Engineer: The target is a plastocyanin/azurin family copper-binding protein from Rhodococcus sp. D2-41, and the site lies almost entirely on its loops.

The target sequence is: MRNTLGMITVGAALLLGGTACGSTHEAQAPSVPTELPPNTVLVRDMQFTPAHLTVKAGQTVTWKFDDQGIPHDVTGTGQAAGILKSSTIANGTFSYVFKDPGTYDYMCSLHPQMTASVTVVP

The starting design, a 68-residue minibinder, is: PYYFYRRVKREYRRNPRRFGNRRFRRQMESMLEAAENRPEIREEYEEAYERQFERMYERMLRYRRRHQ

Folding the sequences together gives this model.
């Protein structure tokens, strides 16, 4: 296992529904058996889920790496280059506190077609 | 070593559209690209890559059976 757990996890100000979008989450039908916690990106099946996540400035995003031993990372691109960077992780998590509004595009450097973004709103 | 990687690479690339929907093909191409472009990672994580290619090969066969 090449999971590096040394990433600093900033105290969990977990905000459910931190998105300022005008959508009210519909009452979930009980038929959705596996939902991610708020502000969590699942790294599985060679993809980031959700591929596009919106959070408020000051919130922590957590990536959960669980792709059956296939290693991945989070590597920022564009304005996120040099900012958003995890180690190579096959099992484990990586967390980052987004302080500044903006769009933070990223990818897995091992699998360049795996791309996603975090949009940070005020 | 690399039994499923080699089988998948050979069979999938002959006719990619025969073996799955767009999501599956995107996943397959990502795995093949990684294995080809980062052989040091393929070697270091050989067991995980082989098991994943085995699962993808099984999905190729299931798709073909359902659509023949």

How do they meet?

Analyst: The binder's second helix faces target Met46, Gln47 and His111. The following loop reaches target Leu110, as does the third helix, which also runs along target Gln68, Gly69, Ile70 and Pro71. All structures and changes in binding here are computed, not measured.

Engineer: The first candidate has glutamate in place of Ala48, which rests against target Gly69. What happens?

Analyst: It underperforms badly in silico and has no reliable pose. The close approach to glycine probably leaves too little room for a long, charged side chain.

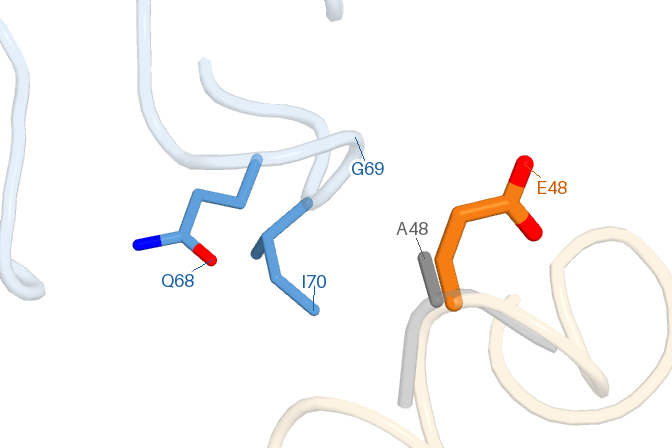
Glutamate (orange) in place of Ala48 (gray), overlaid on the earlier pose beside target Gln68, Gly69 and Ile70 (blue). Only one of the repeated predictions is pictured each time, with dashes for its possible hydrogen bonds; some don't hold up in repeat predictions, and the text doesn't count them.

Engineer: What about tryptophan in place of Glu29, a second-helix residue with no consistent target contact?

Analyst: That is a large predicted loss, so the starting design stays. The model cannot place the binder with confidence, and the contacts do not explain why.

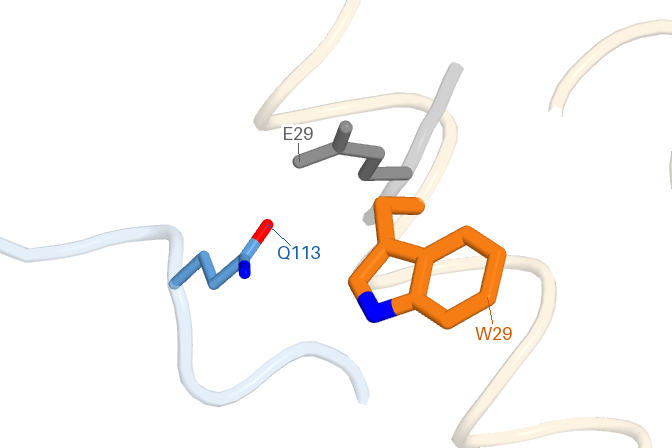
Tryptophan in place of Glu29, overlaid on the earlier pose near target Gln113.

Engineer: And arginine in place of Glu58, on the third helix, also without a regular partner?

Analyst: Predicted binding is about the same, and the substitution is not kept. Arginine finds no partner either, so the charge reversal is probably too remote to matter.

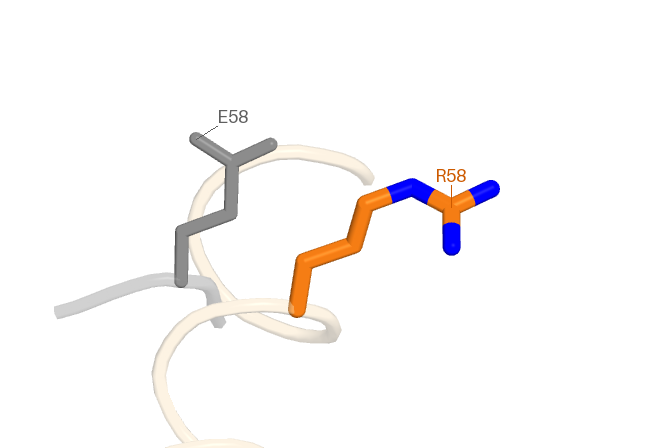
Arginine in place of Glu58, with no target residue close enough to show.

Engineer: Binder Gln52 lies against target Ile70. What does tyrosine in place of Gln52 do?

Analyst: The modelled interface improves greatly, making this the best design so far. Tyrosine also meets Ile70, and its ring may cover that hydrophobic side chain better than an amide does. Elsewhere, binder Gln27 gains contact with target Met46, and binder Met31 with target His111.

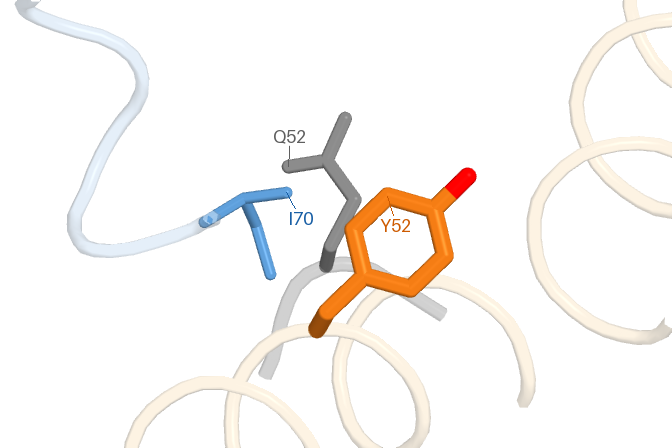
Tyrosine in place of Gln52, beside target Ile70.

Engineer: Building on that, how about histidine in place of Arg38, the loop residue touching target Leu110?

Analyst: It is more likely to bind, by the model, and is carried forward with Tyr52. Histidine keeps the Leu110 contact. A compact, mostly neutral ring plausibly suits leucine better than a flexible, charged chain.

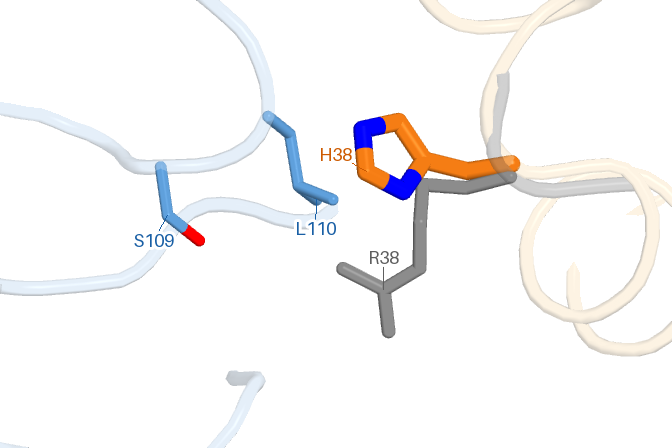
Histidine in place of Arg38, beside target Ser109 and Leu110.

Engineer: Now take histidine in place of Arg26, asparagine in place of Ser30 and threonine in place of Tyr45. Arg26 grazes target Gln113, Ser30 brushes target Met46, His111 and Gln113, and Tyr45 sits against target Pro71, Thr88 and Ala90.

Analyst: This candidate heavily underperforms the best design so far in silico, with no dependable pose. Losing the broad tyrosine ring is a plausible cause, though no substitution is isolated.

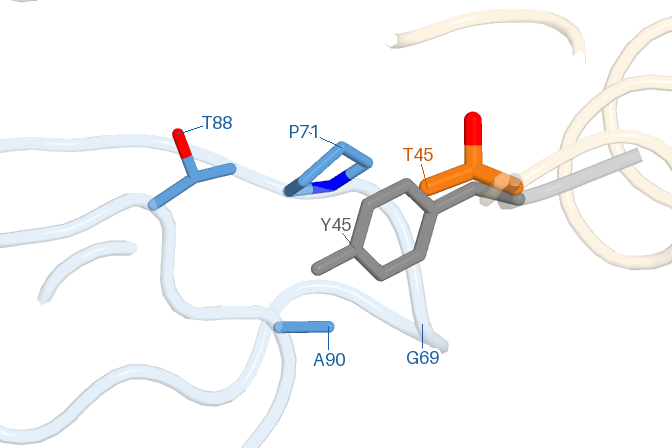
Threonine in place of Tyr45, overlaid on the earlier pose near target Gly69, Pro71, Thr88 and Ala90.

Engineer: With Tyr52 and His38 present, how does glutamate in place of Ala48 fare? The alanine still touches target Gly69.

Analyst: Again the predicted loss is large and the pose uncertain. The gains elsewhere apparently cannot offset a poor fit here.

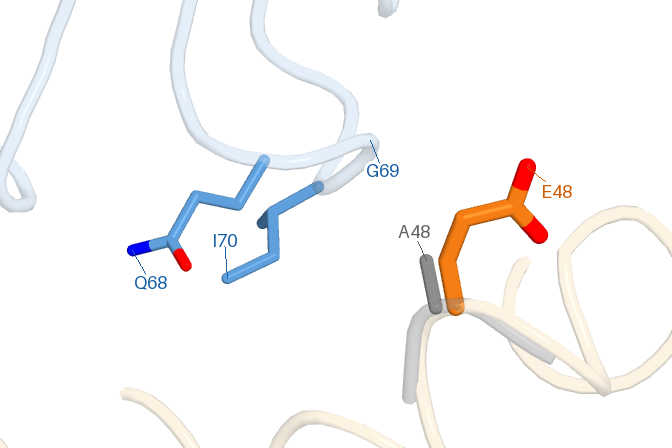
Glutamate in place of Ala48, overlaid on the earlier pose beside target Gln68, Gly69 and Ile70.

Engineer: Consider leucine in place of Met31, phenylalanine in place of Tyr45 and glutamine in place of Tyr52. On the target, Met31 touches Met46, Ile70 and His111; Tyr45 touches Pro71, Thr88 and Ala90; and Tyr52 touches Ile70.

Analyst: The modelled interface deteriorates sharply. Leucine retains only Met46, while the other two keep their partners. Binder Gln27 loses target Met46 and a hydrogen bond to the target's Asp45 backbone, although binder Tyr49 gains target Ile70 and binder Arg55 bonds to target Gln68. Undoing the helpful Tyr52 substitution probably contributes, but the effects cannot be separated.

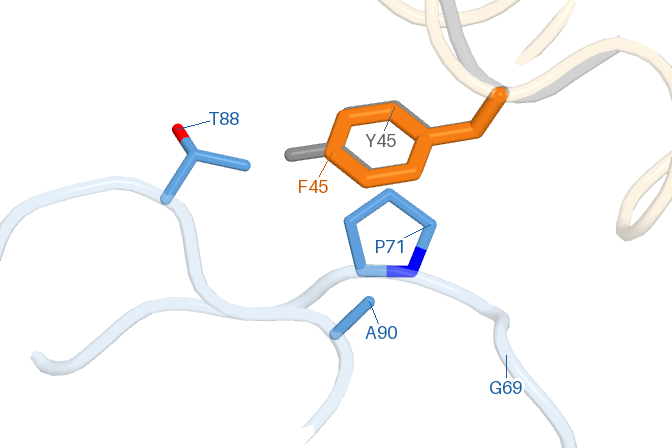
Phenylalanine in place of Tyr45, near target Gly69, Pro71, Thr88 and Ala90.

Engineer: What about serine in place of Ala48, against target Gly69?

Analyst: The prediction is essentially level, so alanine stays. Serine keeps the contact and adds a hydrogen bond to the Gly69 backbone. A small polar group seems to fit, though the bond may only repay the cost of shedding water.

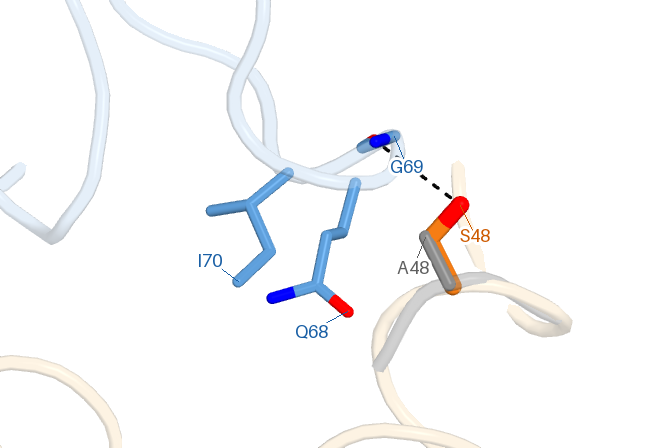
Serine in place of Ala48, beside target Gln68, Gly69 and Ile70.

Engineer: And tyrosine in place of Arg26, which only skims target Gln113?

Analyst: It is about as likely to bind, by the model, and is not adopted. The ring settles against Gln113, but fuller contact with this flexible, polar residue appears to add little.

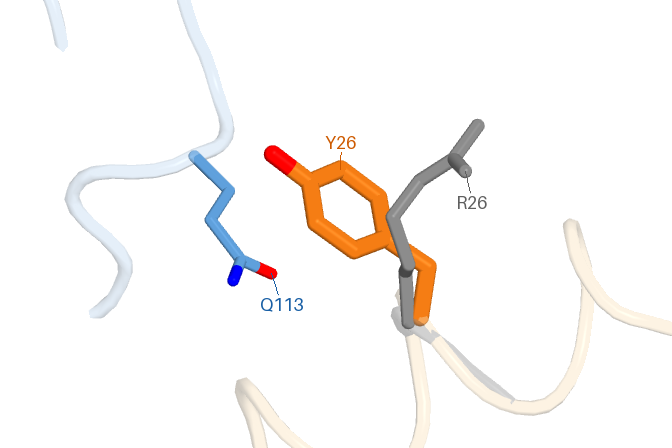
Tyrosine in place of Arg26 near target Gln113, with the old binder overlaid on the new pose.

Engineer: Another candidate has valine in place of His38, methionine in place of Tyr45 and isoleucine in place of Tyr49. His38 meets target Leu110, both tyrosines meet target Pro71, and Tyr45 also reaches target Thr88 and Ala90.

Analyst: It brings a large predicted loss, and no convincing pose emerges. All three replacements are hydrophobic but lack rings, suggesting that shape matters, although their individual shares are unknown.

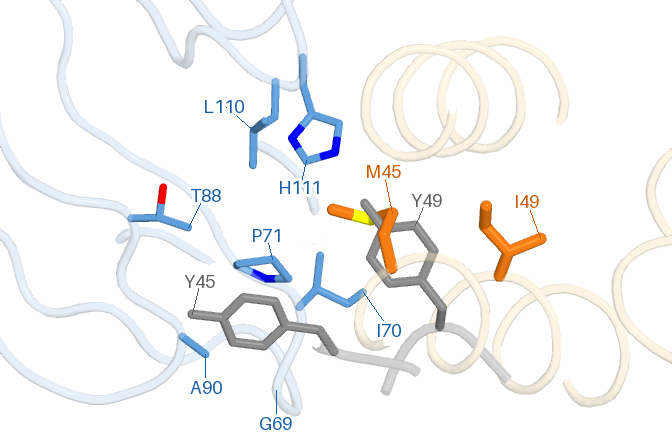
Methionine in place of Tyr45 and isoleucine in place of Tyr49, overlaid on the earlier pose near target Ile70, Pro71, Thr88 and Ala90.

Engineer: How about glutamate in place of Arg23, now in faint contact with target Gln47?

Analyst: It ties in silico, so arginine remains. Glutamate makes no lasting contact, which suggests that the one with Gln47 is dispensable.

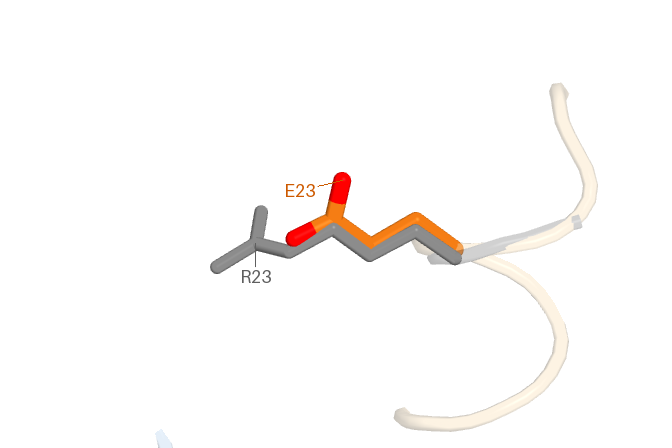
Glutamate in place of Arg23, with the old binder overlaid on the new pose and no target residue nearby.

Engineer: Next are phenylalanine in place of His38, histidine in place of Ala48 and leucine in place of Arg55. The originals touch target Leu110, Gly69 and, lightly, Gln68, respectively.

Analyst: This candidate is far less likely to bind, by the model, and it docks differently. Phenylalanine has no stable partner, leucine meets target Pro71, and histidine moves to target Asp73, Lys85, Ser87 and Thr88, with hydrogen bonds to target Ser86 and Thr88. Crowding at binder position 48 may force the move, but the other substitutions could contribute.

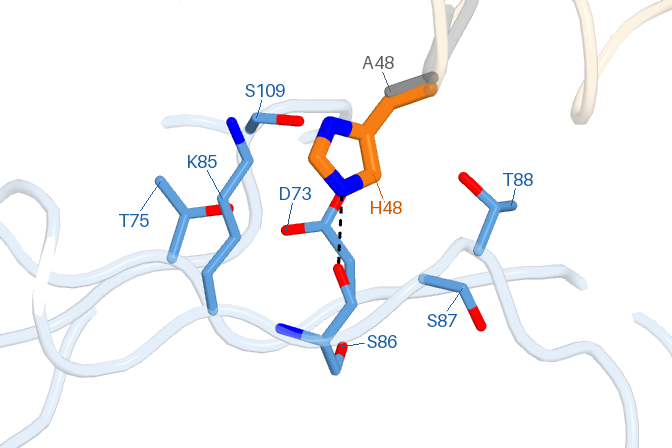
Histidine in place of Ala48 near target Asp73 and Lys85 through Thr88, with the old binder overlaid on the new pose.

Engineer: What of threonine in place of Ser30, glycine in place of Ala34 and valine in place of Arg64? Ser30 brushes target Met46, His111 and Gln113, Ala34 grazes target Leu110 and His111, and Arg64 has no regular partner.

Analyst: Together they give a predicted gain, and this becomes the best design so far. Threonine nestles against Met46 and His111 and hydrogen-bonds to Gln113, while glycine's contacts stay faint and valine has no steady ones. The pose shifts: binder Gln27 gains target Asp45, binder Tyr49 takes over from Tyr52 against target Ile70, and binder Met31 loses target His111. Threonine's methyl and hydroxyl may suit this mixed surface, but the credit belongs to the set.

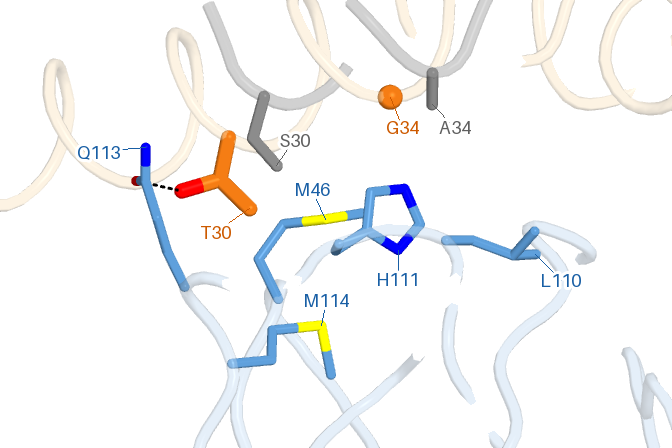
Threonine in place of Ser30 and glycine in place of Ala34, near target Met46, Leu110, His111 and Gln113.

Engineer: From there, what does phenylalanine in place of Tyr49 do? That tyrosine lies against target Ile70 and Pro71.

Analyst: It underperforms severely in silico, without a trustworthy pose. Only the hydroxyl is removed, so that group seems important, though the contacts do not reveal why.

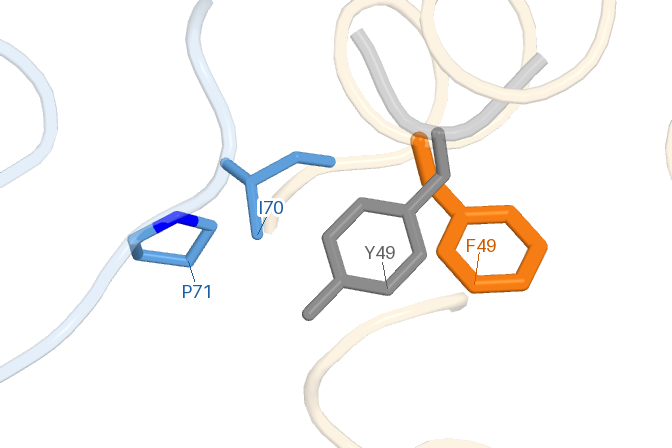
Phenylalanine in place of Tyr49, beside target Ile70 and Pro71.

Engineer: Suppose we have leucine in place of Ile41, glutamate in place of Ala48 and phenylalanine in place of Tyr52. The originals meet target Leu110, Gly69 and, marginally, Ile70, respectively.

Analyst: The predicted loss is large, and the binder's placement is unresolved. Glutamate could suffice to explain it, given its effect alone, so this says little about the other two.

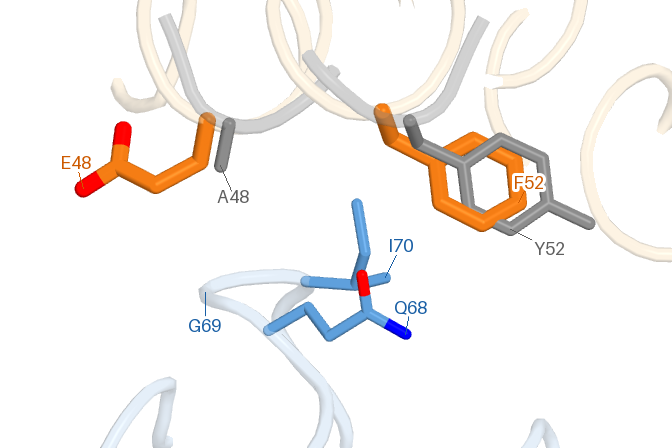
Glutamate in place of Ala48 and phenylalanine in place of Tyr52, near target Gln68, Gly69 and Ile70.

Engineer: And glutamine in place of Glu33, which hydrogen-bonds to target Gln113?

Analyst: Predicted binding hardly changes, and glutamate stays. The pose shifts and glutamine merely brushes Gln113, so that bond probably contributes little.

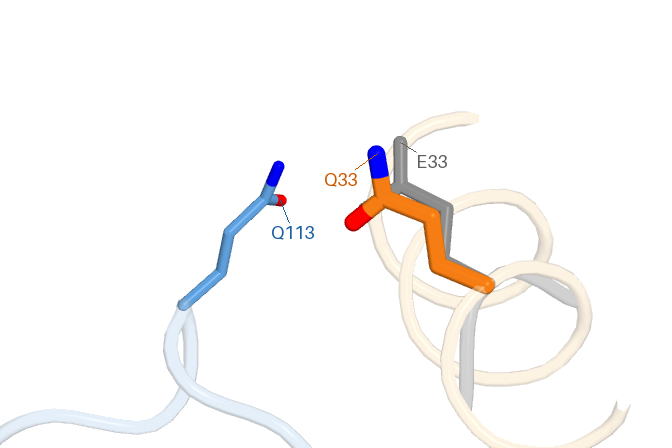
Glutamine in place of Glu33, near target Gln113.

Engineer: What about valine in place of His38 by itself, where histidine rests on target Leu110?

Analyst: The modelled interface deteriorates greatly. Valine scarcely reaches Leu110. In the shifted pose, binder Ile41 loses that leucine and binder Gln27 loses target Asp45, although binder Asn37 picks up Leu110 and binder Glu33 meets target Pro112. Valine may be too short to stand in for the ring, or its branching may reshape the loop.

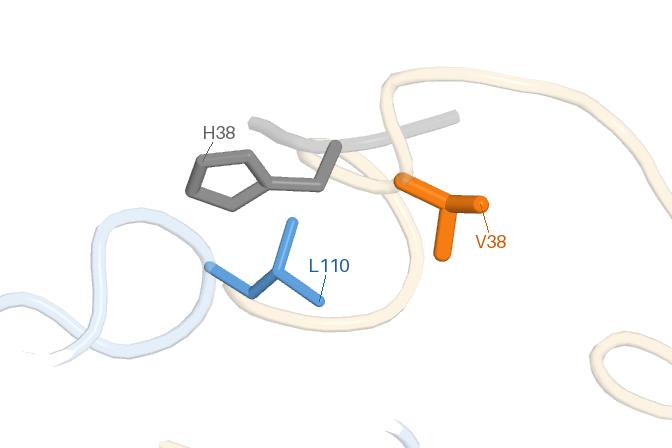
Valine in place of His38 near target Leu110, with the old binder overlaid on the new pose.

Engineer: Take serine in place of Thr30, glutamine in place of Ala48 and methionine in place of Arg55. Thr30 engages target Met46, His111 and Gln113, Ala48 touches target Gly69, and Arg55 hydrogen-bonds to target Gln68.

Analyst: By the model, it is much less likely to bind. The pose shifts, leaving serine without a steady partner, glutamine grazing target Asp73, Lys85, Ser109 and Leu110, and methionine on target Pro71 and Thr88. Binder Gln27 and Tyr49 lose target Asp45 and Ile70, respectively. Bulk at position 48 and the loss of threonine's contacts may both contribute.

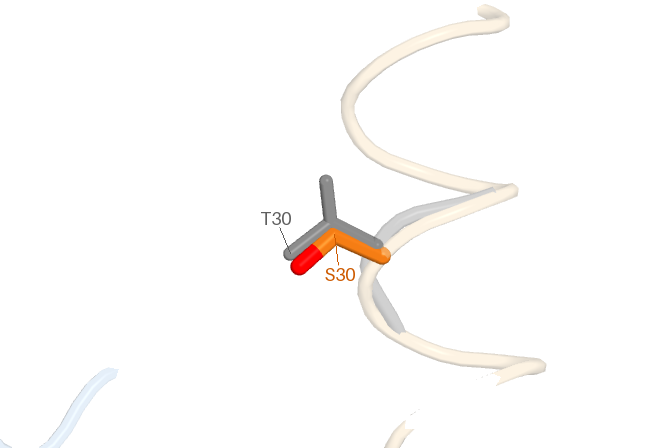
Serine in place of Thr30, with the old binder overlaid on the new pose and no target residue nearby.

Engineer: Which design is best overall?

Analyst: The one carrying Thr30, Gly34, His38, Tyr52 and Val64. It far outperforms the start in silico and has a confidently predicted interface.

Its sequence is: PYYFYRRVKREYRRNPRRFGNRRFRRQMETMLEGAENHPEIREEYEEAYERYFERMYERMLRYVRRHQ

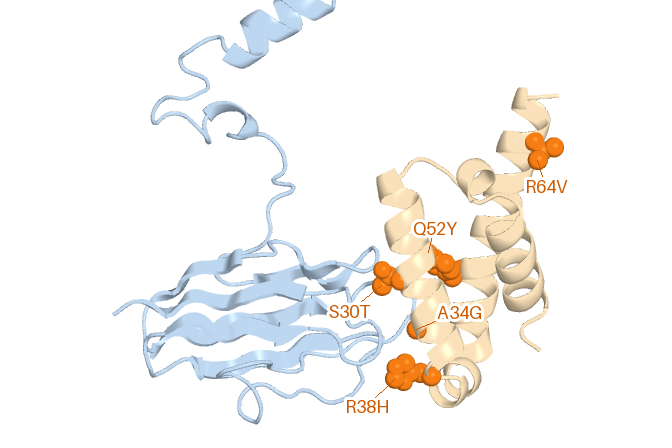
The final complex, with the target pale blue, the binder pale orange and side chains that differ from the start as orange spheres.

Engineer: So what does this target want from a binder?

Analyst: The predictions favor close packing around its hydrophobic loop residues. Binder His38 and Ile41 cover target Leu110, with histidine preferred over arginine or valine at 38. Binder Tyr45 and Tyr49 cover the patch around target Pro71, and tyrosine beats glutamine at binder position 52, although its contact later fades. Binder Gln27, Thr30 and Met31 gather around target Met46, with threonine supported only as part of a combined change. Binder position 48 calls for something small, alanine or serine, opposite target Gly69.

The predictions disfavor larger residues there, tryptophan at binder position 29, removing the Tyr49 hydroxyl, and combinations that strip the Tyr45 ring. Charge reversals away from the main contacts, or an extra hydrogen bond alone, bring no clear predicted gain.